# Fitting a minibinder to an archaeal Sel1 repeat protein

How does a small protein grip a long surface where oily and charged groups sit side by side? That was the problem posed by this Sel1 repeat family protein from Archaea. Its helices mix aromatic rings and leucines with arginines and carboxylates, so a binder has to cover the hydrophobic patches without stranding the polar groups between them.

Target sequence: MISDSDVMEPLERAKFIIRMKDEPGYLDAYNILIRETKNDSVDACYYLGLMYARGQGVNKDYVSSRIWFEKGFEGGHPGCAYYLGMIYLNGLHVEKDPLKAKEYFLMAAGRGDVRAEYELGLIHFKDEGIPRDLEISASWMKLAAEHGHIEAQFVIGQYYKTGAGVEKDMPKAIRWLMTAALNNHQGAQVLLGNMYKNGDGVEANPDEAERWYEMADNNTRSF

Starting 64-residue minibinder: MDDDEYLFSTPDGEVVVLPKDDPRFAEIARSSLGRISVSDFKNPEQIRRFAENYRRNNRFRFDD

Predicted starting complex, target first:
Amino acid sequence: MISDSDVMEPLERAKFIIRMKDEPGYLDAYNILIRETKNDSVDACYYLGLMYARGQGVNKDYVSSRIWFEKGFEGGHPGCAYYLGMIYLNGLHVEKDPLKAKEYFLMAAGRGDVRAEYELGLIHFKDEGIPRDLEISASWMKLAAEHGHIEAQFVIGQYYKTGAGVEKDMPKAIRWLMTAALNNHQGAQVLLGNMYKNGDGVEANPDEAERWYEMADNNTRSF
Amino acid sequence: MDDDEYLFSTPDGEVVVLPKDDPRFAEIARSSLGRISVSDFKNPEQIRRFAENYRRNNRFRFDD
């Protein structure tokens, strides 16, 4: 039997093995990735970083993981930048450094990493080494939400509902909350139920409220 | 205001439930991304599921 991994290009086969958590294939994936780094593959650096962070086919090793992410980052890989940002934000085998994390997130976001956009929204909200600035937070949350980040959709919906970092705008709040709720965000489903029950920014509608509450109750797996 | 409790979602992926008269209420409210009245949930199981989902979706991990 020929598996999907057997008909792929070597780099794509290695990525497939790692994403599908095909444990018997991890050694083969590792060897492919090491070879691809000799051909300057930044994707290979990224996946090696992940293998070491998770202990996939190698012993877990956060130092090796960071070194591979740094190499991929030098080559412009947005996911490497994102994970370096998370490493410094959380102090994973380095001293916690929110300013350095922000620098990495800015580079990741500039290269299209939506997770980094969301983290930039959080870092400007938290007041943990970077001063809180709700206008900057809202700008990043809106961008992440537009790019499909579901938690950001919920957050920007609430920002519009309360006027945090943006002018209060209940129609925009409802549109963002509905987007998150239709993407199976349970909190957004409950909040919409409440808003229709109480007529909060919409005309009260008990039937609509019950539909949202029922969706939240049947939500066995949020996004 | 009623005696309801409020569920707060923090940037660190945690869920905190406090009554309005808790001395920490103002601080937690300022530091939370959102709040939901506990009475807006259908039942305690829905609250538990919300908290589990929120932690799962907002806790850092090395995913692809």
């Amino acid at each position: 039997m020929i598996s999907d991994s057997d008909v792929m290009e070597p780099l794509e086969r290695a990525k497939f093995i790692i994403r599908m958590k095909d444990e018997p294939g991890y050694l083969d994936a590792y060897n492919i990735l090491i070879r691809e780094t000799k051909n300057d593959s930044v994707d290979a650096c990224y996946y090696l970083g992940l293998m070491y962070a998770r202990g996939q086919g190698v012993n877990k090793d956060y130092v090796s993981s960071r070194i591979w992410f740094e190499k991929g980052f030098e080559g412009g890989h947005p996911g490497c930048a994102y994970y370096l940002g998370m490493i410094y934000l959380n102090g994973l085998h380095v001293e916690k450094d929110p300013l350095k994390a922000k620098e990495y997130f800015l580079m990741a976001a500039g290269r299209g990493d939506v997770r980094a956009e969301y983290e930039l929204g959080l870092i400007h909200f938290k007041d943990e080494g970077i001063p809180r600035d709700l206008e900057i937070s809202a700008s990043w949350m809106k961008l992440a939400a537009e790019h499909g980040h579901i938690e950001a959709q919920f957050v920007i919906g609430q920002y519009y509902k309360t006027g945090a970092g943006v002018e209060k705008d209940m129609p925009k709040a409802i549109r963002w909350l509905m987007t998150a709720a239709l993407n199976n965000h349970q909190g957004a489903q409950v909040l919409l139920g409440n808003m229709y029950k109480n007529g909060d920014g919409v005309e009260a509608n008990p039937d609509e409220a019950e539909r949202w509450y029922e969706m939240a109750d049947n939500n066995t797996r949020s996004f | 205001m009623d005696d309801d409790e409020y569920l707060f979602s923090t940037p660190d992926g945690e869920v905190v439930v406090l009554p309005k008269d808790d001395p920490r209420f103002a601080e937690i409210a300022r530091s939370s991304l959102g709040r939901i009245s506990v009475s807006d949930f259908k039942n305690p199981e829905q609250i538990r599921r919300f908290a589990e989902n929120y932690r799962r979706n907002n806790r850092f991990r090395f995913d692809d």

All structures here were computed, and every change in binding was predicted, not measured. Each candidate added mutations to the parent, the best design up to that point.

## The binder's tail and second helix

The first candidate combined Arg30Asp, Asn53Thr and Phe60Val, for a large predicted loss. In the parent, Arg30 in the first helix made a backbone hydrogen bond to target Arg132, Asn53 in the second helix touched target Ser222, and Phe60 in the tail lay against target Tyr83 and Met86. Valine may have been too short for that patch, but no reliable binding pose emerged to check the idea.

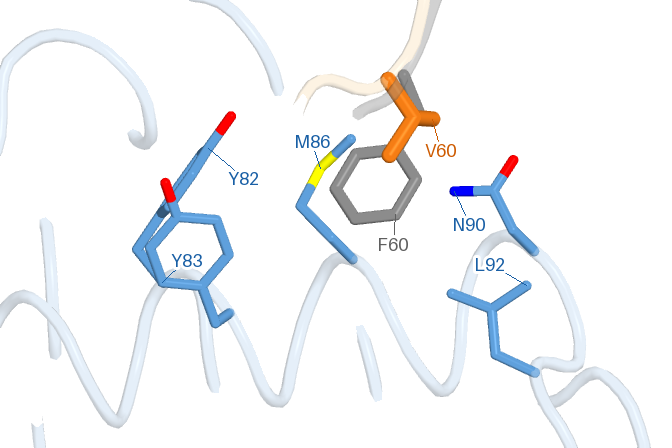
Phe60Val near target Tyr83 and Met86, with the old side chain in gray, the new one in orange and target residues in blue. In every panel, a dashed line is a polar contact in that particular model; only those that persist from model to model count as bonds in the text.

Asn57Glu, Phe62Tyr and Asp64Tyr together brought a large predicted loss, with no dependable model of the complex. Binder Phe62 had occupied a hydrophobic pocket including target Leu50, Phe69, Tyr83 and Leu92, where an added hydroxyl might lack a partner. The other mutations replaced Asn57, against target Phe223, and the terminal Asp64, hydrogen-bonded to target Tyr46 and Tyr47.

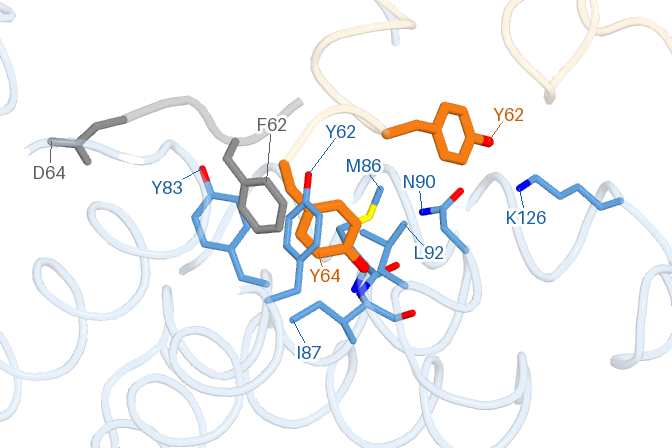
Phe62Tyr and Asp64Tyr overlaid on the parent's pose, with target Tyr62, Tyr83 and Leu92.

With Arg35Tyr, Gln46Lys and Asn58Phe, the predicted loss was large and the binder's placement uncertain. Arg35 in the third strand had only grazed target Gln158, while Gln46 in the second helix rested on target Ala216. Asn58 had hydrogen-bonded to target Glu151. Phenylalanine's ring cannot do that, which offers one possible explanation.

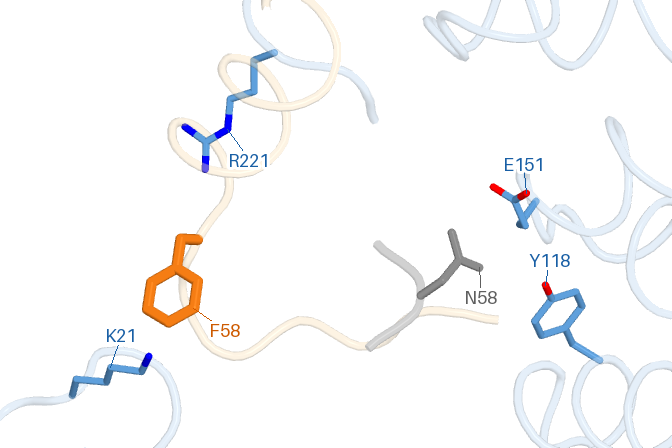
Asn58Phe overlaid on the parent's pose, with target Tyr118 and Glu151.

## The third strand and its neighboring contacts

Ile36Val and Phe41His produced a large predicted loss. Ile36 had brushed target Gly187 and Val190, and Phe41, in the loop after the strand, leaned on that same valine. Shortening one side chain and making the other polar plausibly weakened this hydrophobic cover, though the candidate's pose was too uncertain to show it.

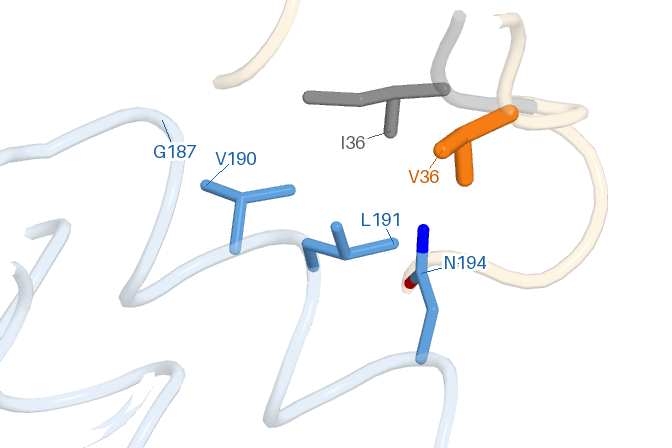
Ile36Val with target Gly187, Val190, Leu191 and Asn194.

A candidate carrying Lys42Tyr and Asp64Ile gave a large predicted loss and could not be placed reliably. Lys42 had offered a positive charge beside target Asp217, and Asp64 had bonded to target Tyr46 and Tyr47. Tyrosine removed the charge, while isoleucine's side chain could form no hydrogen bonds. Either might have mattered.

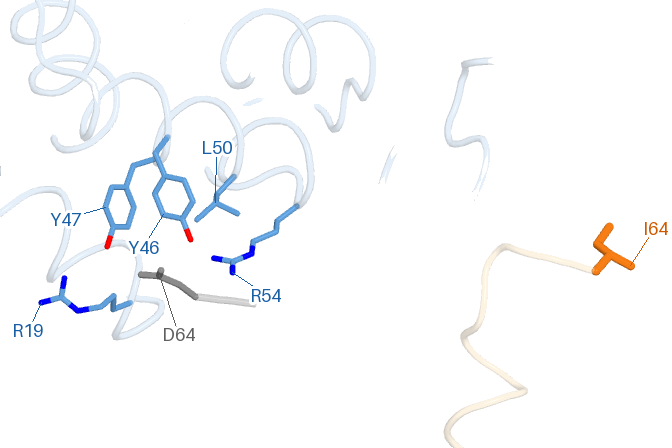
Asp64Ile overlaid on the parent's pose, with target Tyr46, Tyr47 and Leu50.

For Phe50Met with Phe62His, the result was a large predicted loss, again without a trustworthy pose. Binder Phe50, in the second helix, had covered target Gln186 and Gly187. A glycine leaves room for a flat ring to lie close, which flexible methionine may imitate poorly. Histidine, meanwhile, put polar nitrogens on the side chain that had filled the tail's pocket.

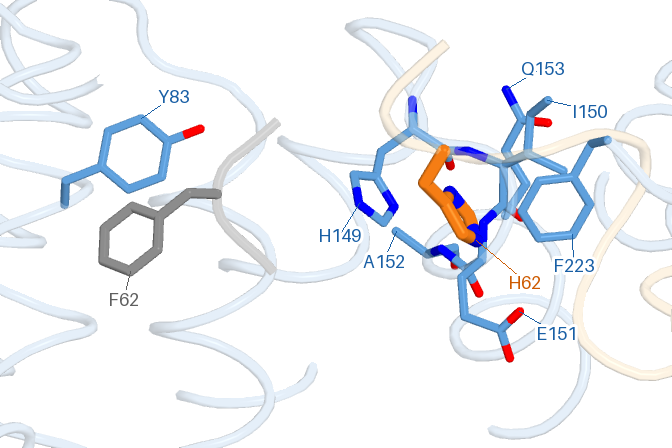
Phe62His overlaid on the parent's pose, with target Tyr83, His149 and Glu151.

Arg30Asp, Leu33Lys and Ser39Ala led to a large predicted loss and an unresolved binding mode. Ser39 had no stable partner, and Arg30 had bonded to target Arg132 through the backbone. Leu33, however, had nestled against target Leu122, Phe125 and Val155. The cost of burying lysine's charge there made it the likeliest cause.

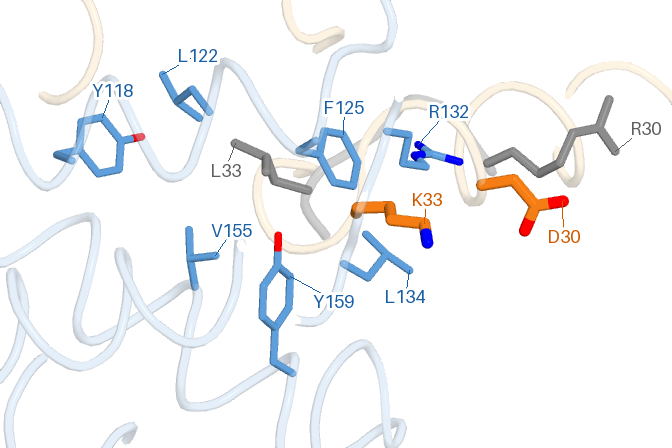
Leu33Lys and Arg30Asp overlaid on the parent's pose, with target Leu122, Phe125, Arg132 and Val155.

## Around target Arg132 and Asn194

Thr10Met, Arg30Asp and Asp40Ser delivered a large predicted gain. Asp30 kept the backbone bond to target Arg132 and added a salt bridge, putting an opposite charge where a like one had been. In the loop, Ser40 kept aspartate's hydrogen bond to target Asn194 but gave up its salt bridge to target Lys197. Position 10 made no lasting contact before or after, and binder Arg56 gained a bond to the backbone of target Ser222.

The charge reversal was an attractive explanation, but Arg30Asp had also appeared in two losses, so it did not guarantee a gain. All three mutations were carried forward.

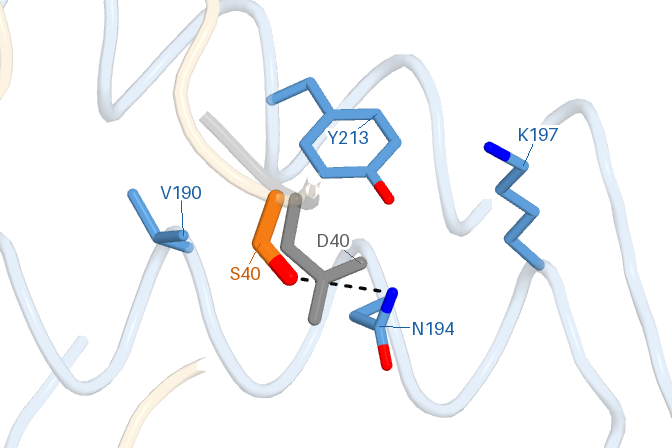
Asp40Ser with target Val190, Asn194, Lys197 and Tyr213.

Next came Ser37Pro, Ile47Leu and Asn58His, a predicted gain. Pro37 settled against target Asn194, where serine had made no steady contact. His58 lost asparagine's hydrogen bond to target Glu151 but kept one to target Tyr118, and its ring packed against both. Position 47 remained without a stable partner. Binder Leu33 also reached target Tyr159, while Arg56 lost its backbone partner but escaped the like charge of target Arg221. Added packing may have outweighed the lost bonds, and this candidate became the parent.

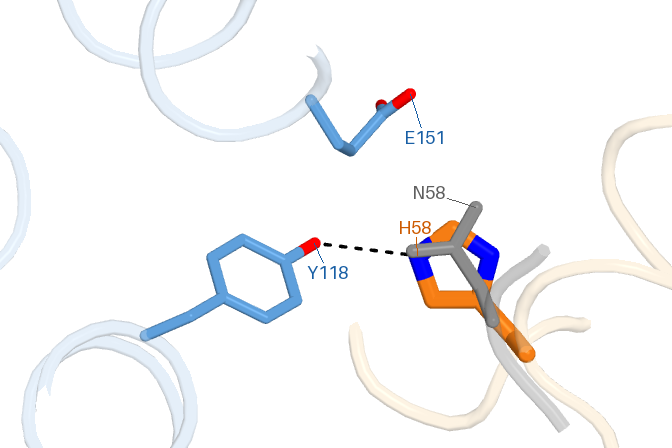
Asn58His with target Tyr118 and Glu151.

## The middle of the interface and its flanks

Ser31Lys, Gly34Leu and Arg55Glu amounted to a predicted loss. Lys31 only skimmed the target, as serine had, and position 55 made no steady contact. Where Gly34 had grazed target Gln158, leucine pressed against target Phe154 and Gly187. But binder Leu33 lost target Val155 and Tyr159, and the backbone bond to target Gln158 passed from Arg35 to Leu33. The added bulk seemed to have nudged the strand out of place.

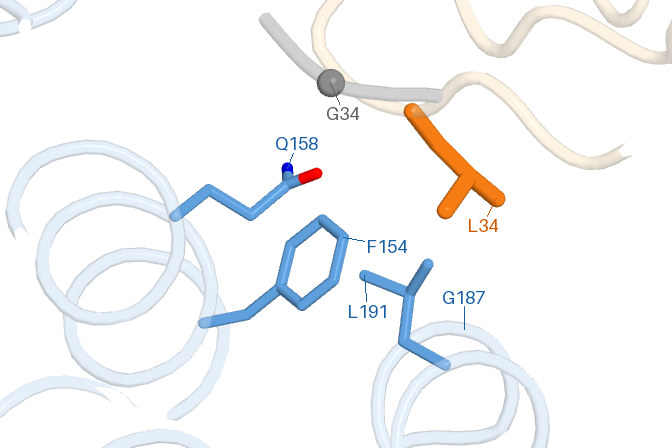
Gly34Leu with target Phe154, Gln158, Gly187 and Leu191.

A large predicted loss followed Pro11Ile, Gly34Gln and Lys42Tyr, which left no credible pose. Pro11 had rested its loop against target Phe125 and Lys126, and Lys42 by now formed a salt bridge with target Asp217. Losing proline's rigidity, crowding the strand at position 34 or removing the charge could each have contributed.

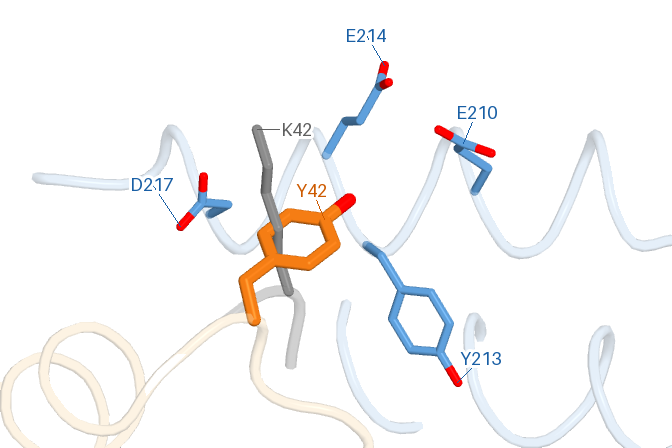
Lys42Tyr with target Glu210, Tyr213, Glu214 and Asp217.

The combination of Phe41Trp, Arg56His and Phe62Met showed a large predicted loss and no convincing complex. Arg56 had scarcely reached target Ser222, so the phenylalanines were more obvious suspects. Tryptophan may have been too large beside target Val190, and methionine the wrong shape for the tail's pocket.

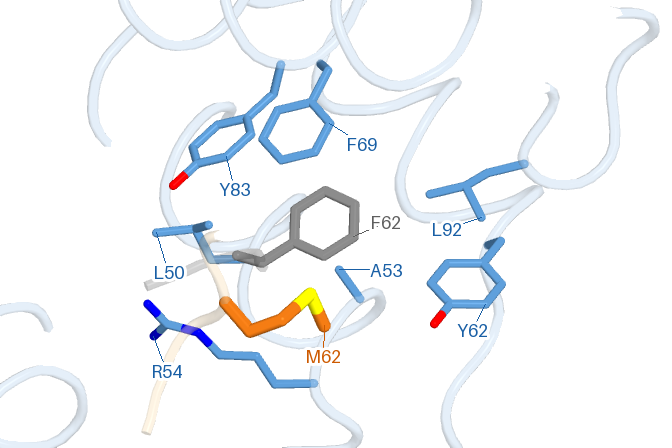
Phe62Met overlaid on the parent's pose, with target Leu50, Phe69, Tyr83 and Leu92.

Pairing Arg48Glu with Tyr54Trp yielded a predicted gain. Neither residue at position 48 held a steady target contact. Binder Tyr54 had packed against target Glu151, and the broader tryptophan extended to target Phe154 as well. Further along the helix, Asn57 gained a hydrogen bond to target Glu151, and Arg56 one to the backbone of target Phe223, although Lys42 and Phe60 lost some packing. The larger ring probably helped seat the helix, but it was not tested alone. Both mutations joined the parent.

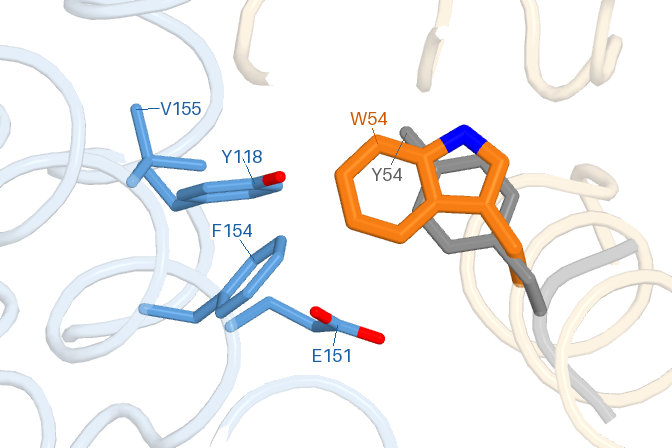
Tyr54Trp with target Tyr118, Glu151, Phe154 and Val155.

Ile36Val, Ser40His and Asn57Ala came out as a large predicted loss. In this parent, Ile36 lay against target Phe154 and Gly187, whereas valine met target Val190 instead. His40 retained the bond to target Asn194 but lacked serine's contact with that valine. Ala57 kept its packing but could not hydrogen-bond to target Glu151, and binder Arg56 lost its bond to target Phe223. Several modest disruptions may have added up.

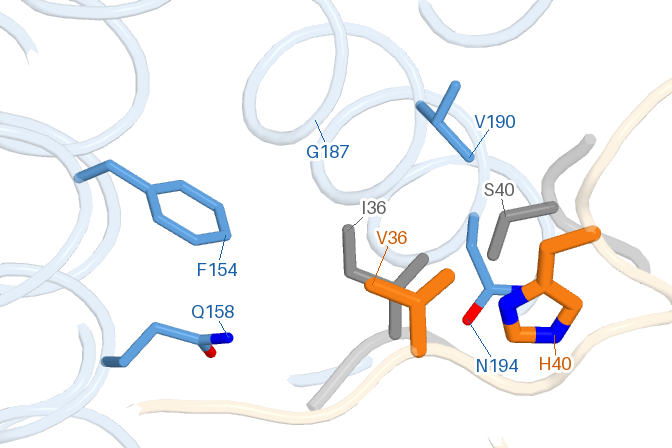
Ser40His and Ile36Val with target Phe154, Gly187, Val190 and Asn194.

## Near target Asp217 and Gln158

Gly34Ile, Gln46Thr and His58Asn incurred a large predicted loss. Locally, the new contacts looked appealing. Ile34 packed against target Phe154 and Gln158, Thr46 hydrogen-bonded to target Asp217 where glutamine had only brushed it, and Asn58 regained its bond to target Glu151 while losing the packing there. Yet the strand suffered: Leu33 left target Val155, Arg35 lost its backbone bond to target Gln158, and Ile36 left target Phe154. Crowding at position 34 was again a plausible cause.

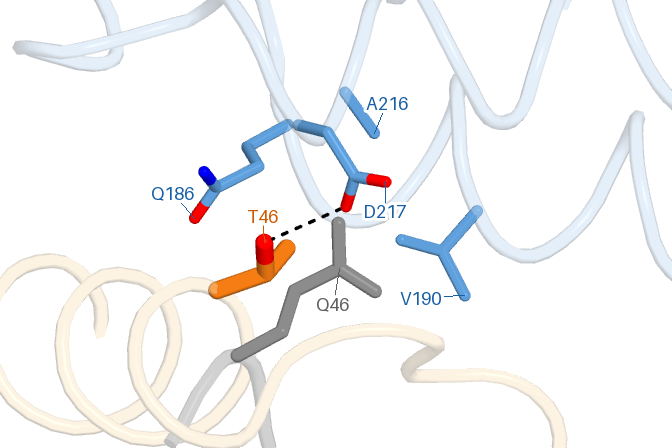
Gln46Thr with target Gln186, Val190, Ala216 and Asp217.

The outcome for Glu14Asp, Gly34Leu and Gln46His was a predicted loss. Position 14, in the second strand, had no stable partner either way, while His46 turned a glancing contact with target Asp217 into a hydrogen bond. Leu34 reached target Phe154, but Leu33 and Arg35 lost the same contacts as in the earlier Gly34Leu candidate. Seeing this with different accompanying mutations strengthened the inference that the strand fitted best with glycine.

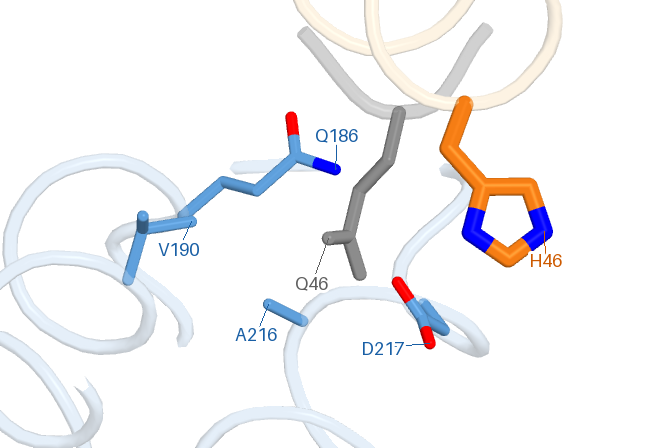
Gln46His with target Gln186, Val190, Ala216 and Asp217.

## The hydrophobic pockets

Leu33Met, Pro37Ala and Phe62Ala resulted in a predicted loss. Met33 kept all of leucine's partners, while Ala37 only grazed target Asn194. Ala62 touched target Ala53 and made a backbone bond to target Arg54, but left the rest of the pocket empty. Binder Arg35 and Asp63 also lost their backbone bonds.

Reduced packing probably contributed. Still, this candidate kept a pose and lost less than those with tyrosine, histidine or methionine at position 62, so the full ring was not essential for a modelled complex.

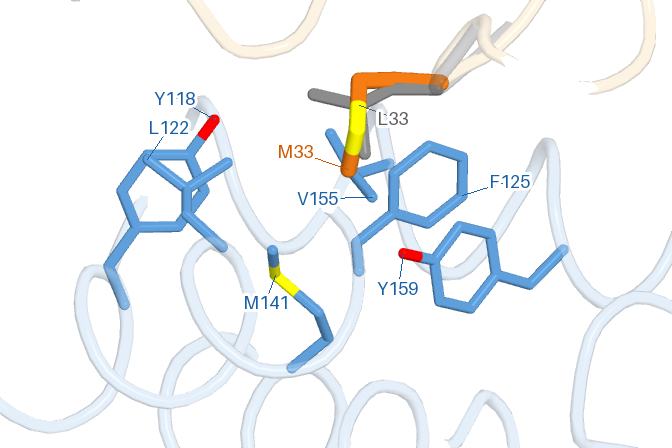
Leu33Met with target Leu122, Phe125, Val155 and Tyr159.

## The design and its target

The best design was the candidate that added Arg48Glu and Tyr54Trp, on top of Thr10Met, Arg30Asp, Asp40Ser, Ser37Pro, Ile47Leu and Asn58His. It showed a large predicted gain over the start, with a confidently modelled interface.

Final sequence: MDDDEYLFSMPDGEVVVLPKDDPRFAEIADSSLGRIPVSSFKNPEQLERFAENWRRNHRFRFDD

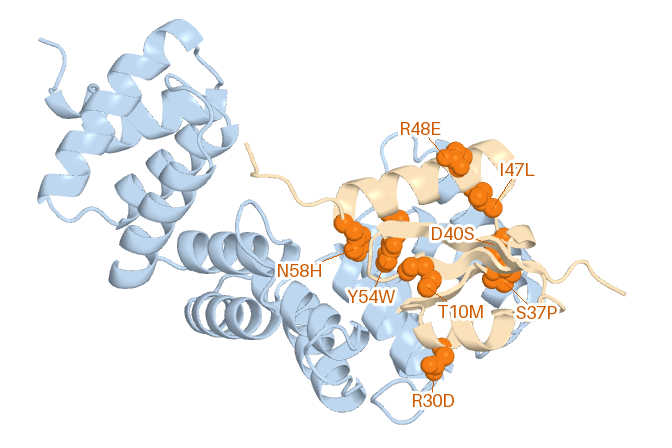
The final complex, with the target in pale blue, the binder in pale orange and side chains that differ from the start as orange spheres.

Because mutations always came in groups, the preferences at individual positions remain inferences. The predictions favor hydrophobic anchors spread along the binder: Leu33 against target Leu122, Phe125, Val155 and Tyr159; Ile36 and Trp54 against target Phe154; and Pro37 against target Asn194. They also favor keeping binder phenylalanines at 41 on target Val190, at 50 over target Gly187, at 60 on target Tyr83 and Met86, and at 62 in the pocket around target Phe69.

Between those anchors, the favored polar residues match their neighbors. Binder Asp30 faces target Arg132, Lys42 faces target Asp217, and a small Ser40 bonds to target Asn194. Binder Asn57 and His58 supply hydrogen bonds to target Glu151 and Tyr118, respectively.

The predictions argue against bulk at binder position 34, a charge at 33, a shorter side chain at 36 and replacing the phenylalanines. On this surface, a new contact tended to be a poor trade when it came with the loss of the third strand's existing fit.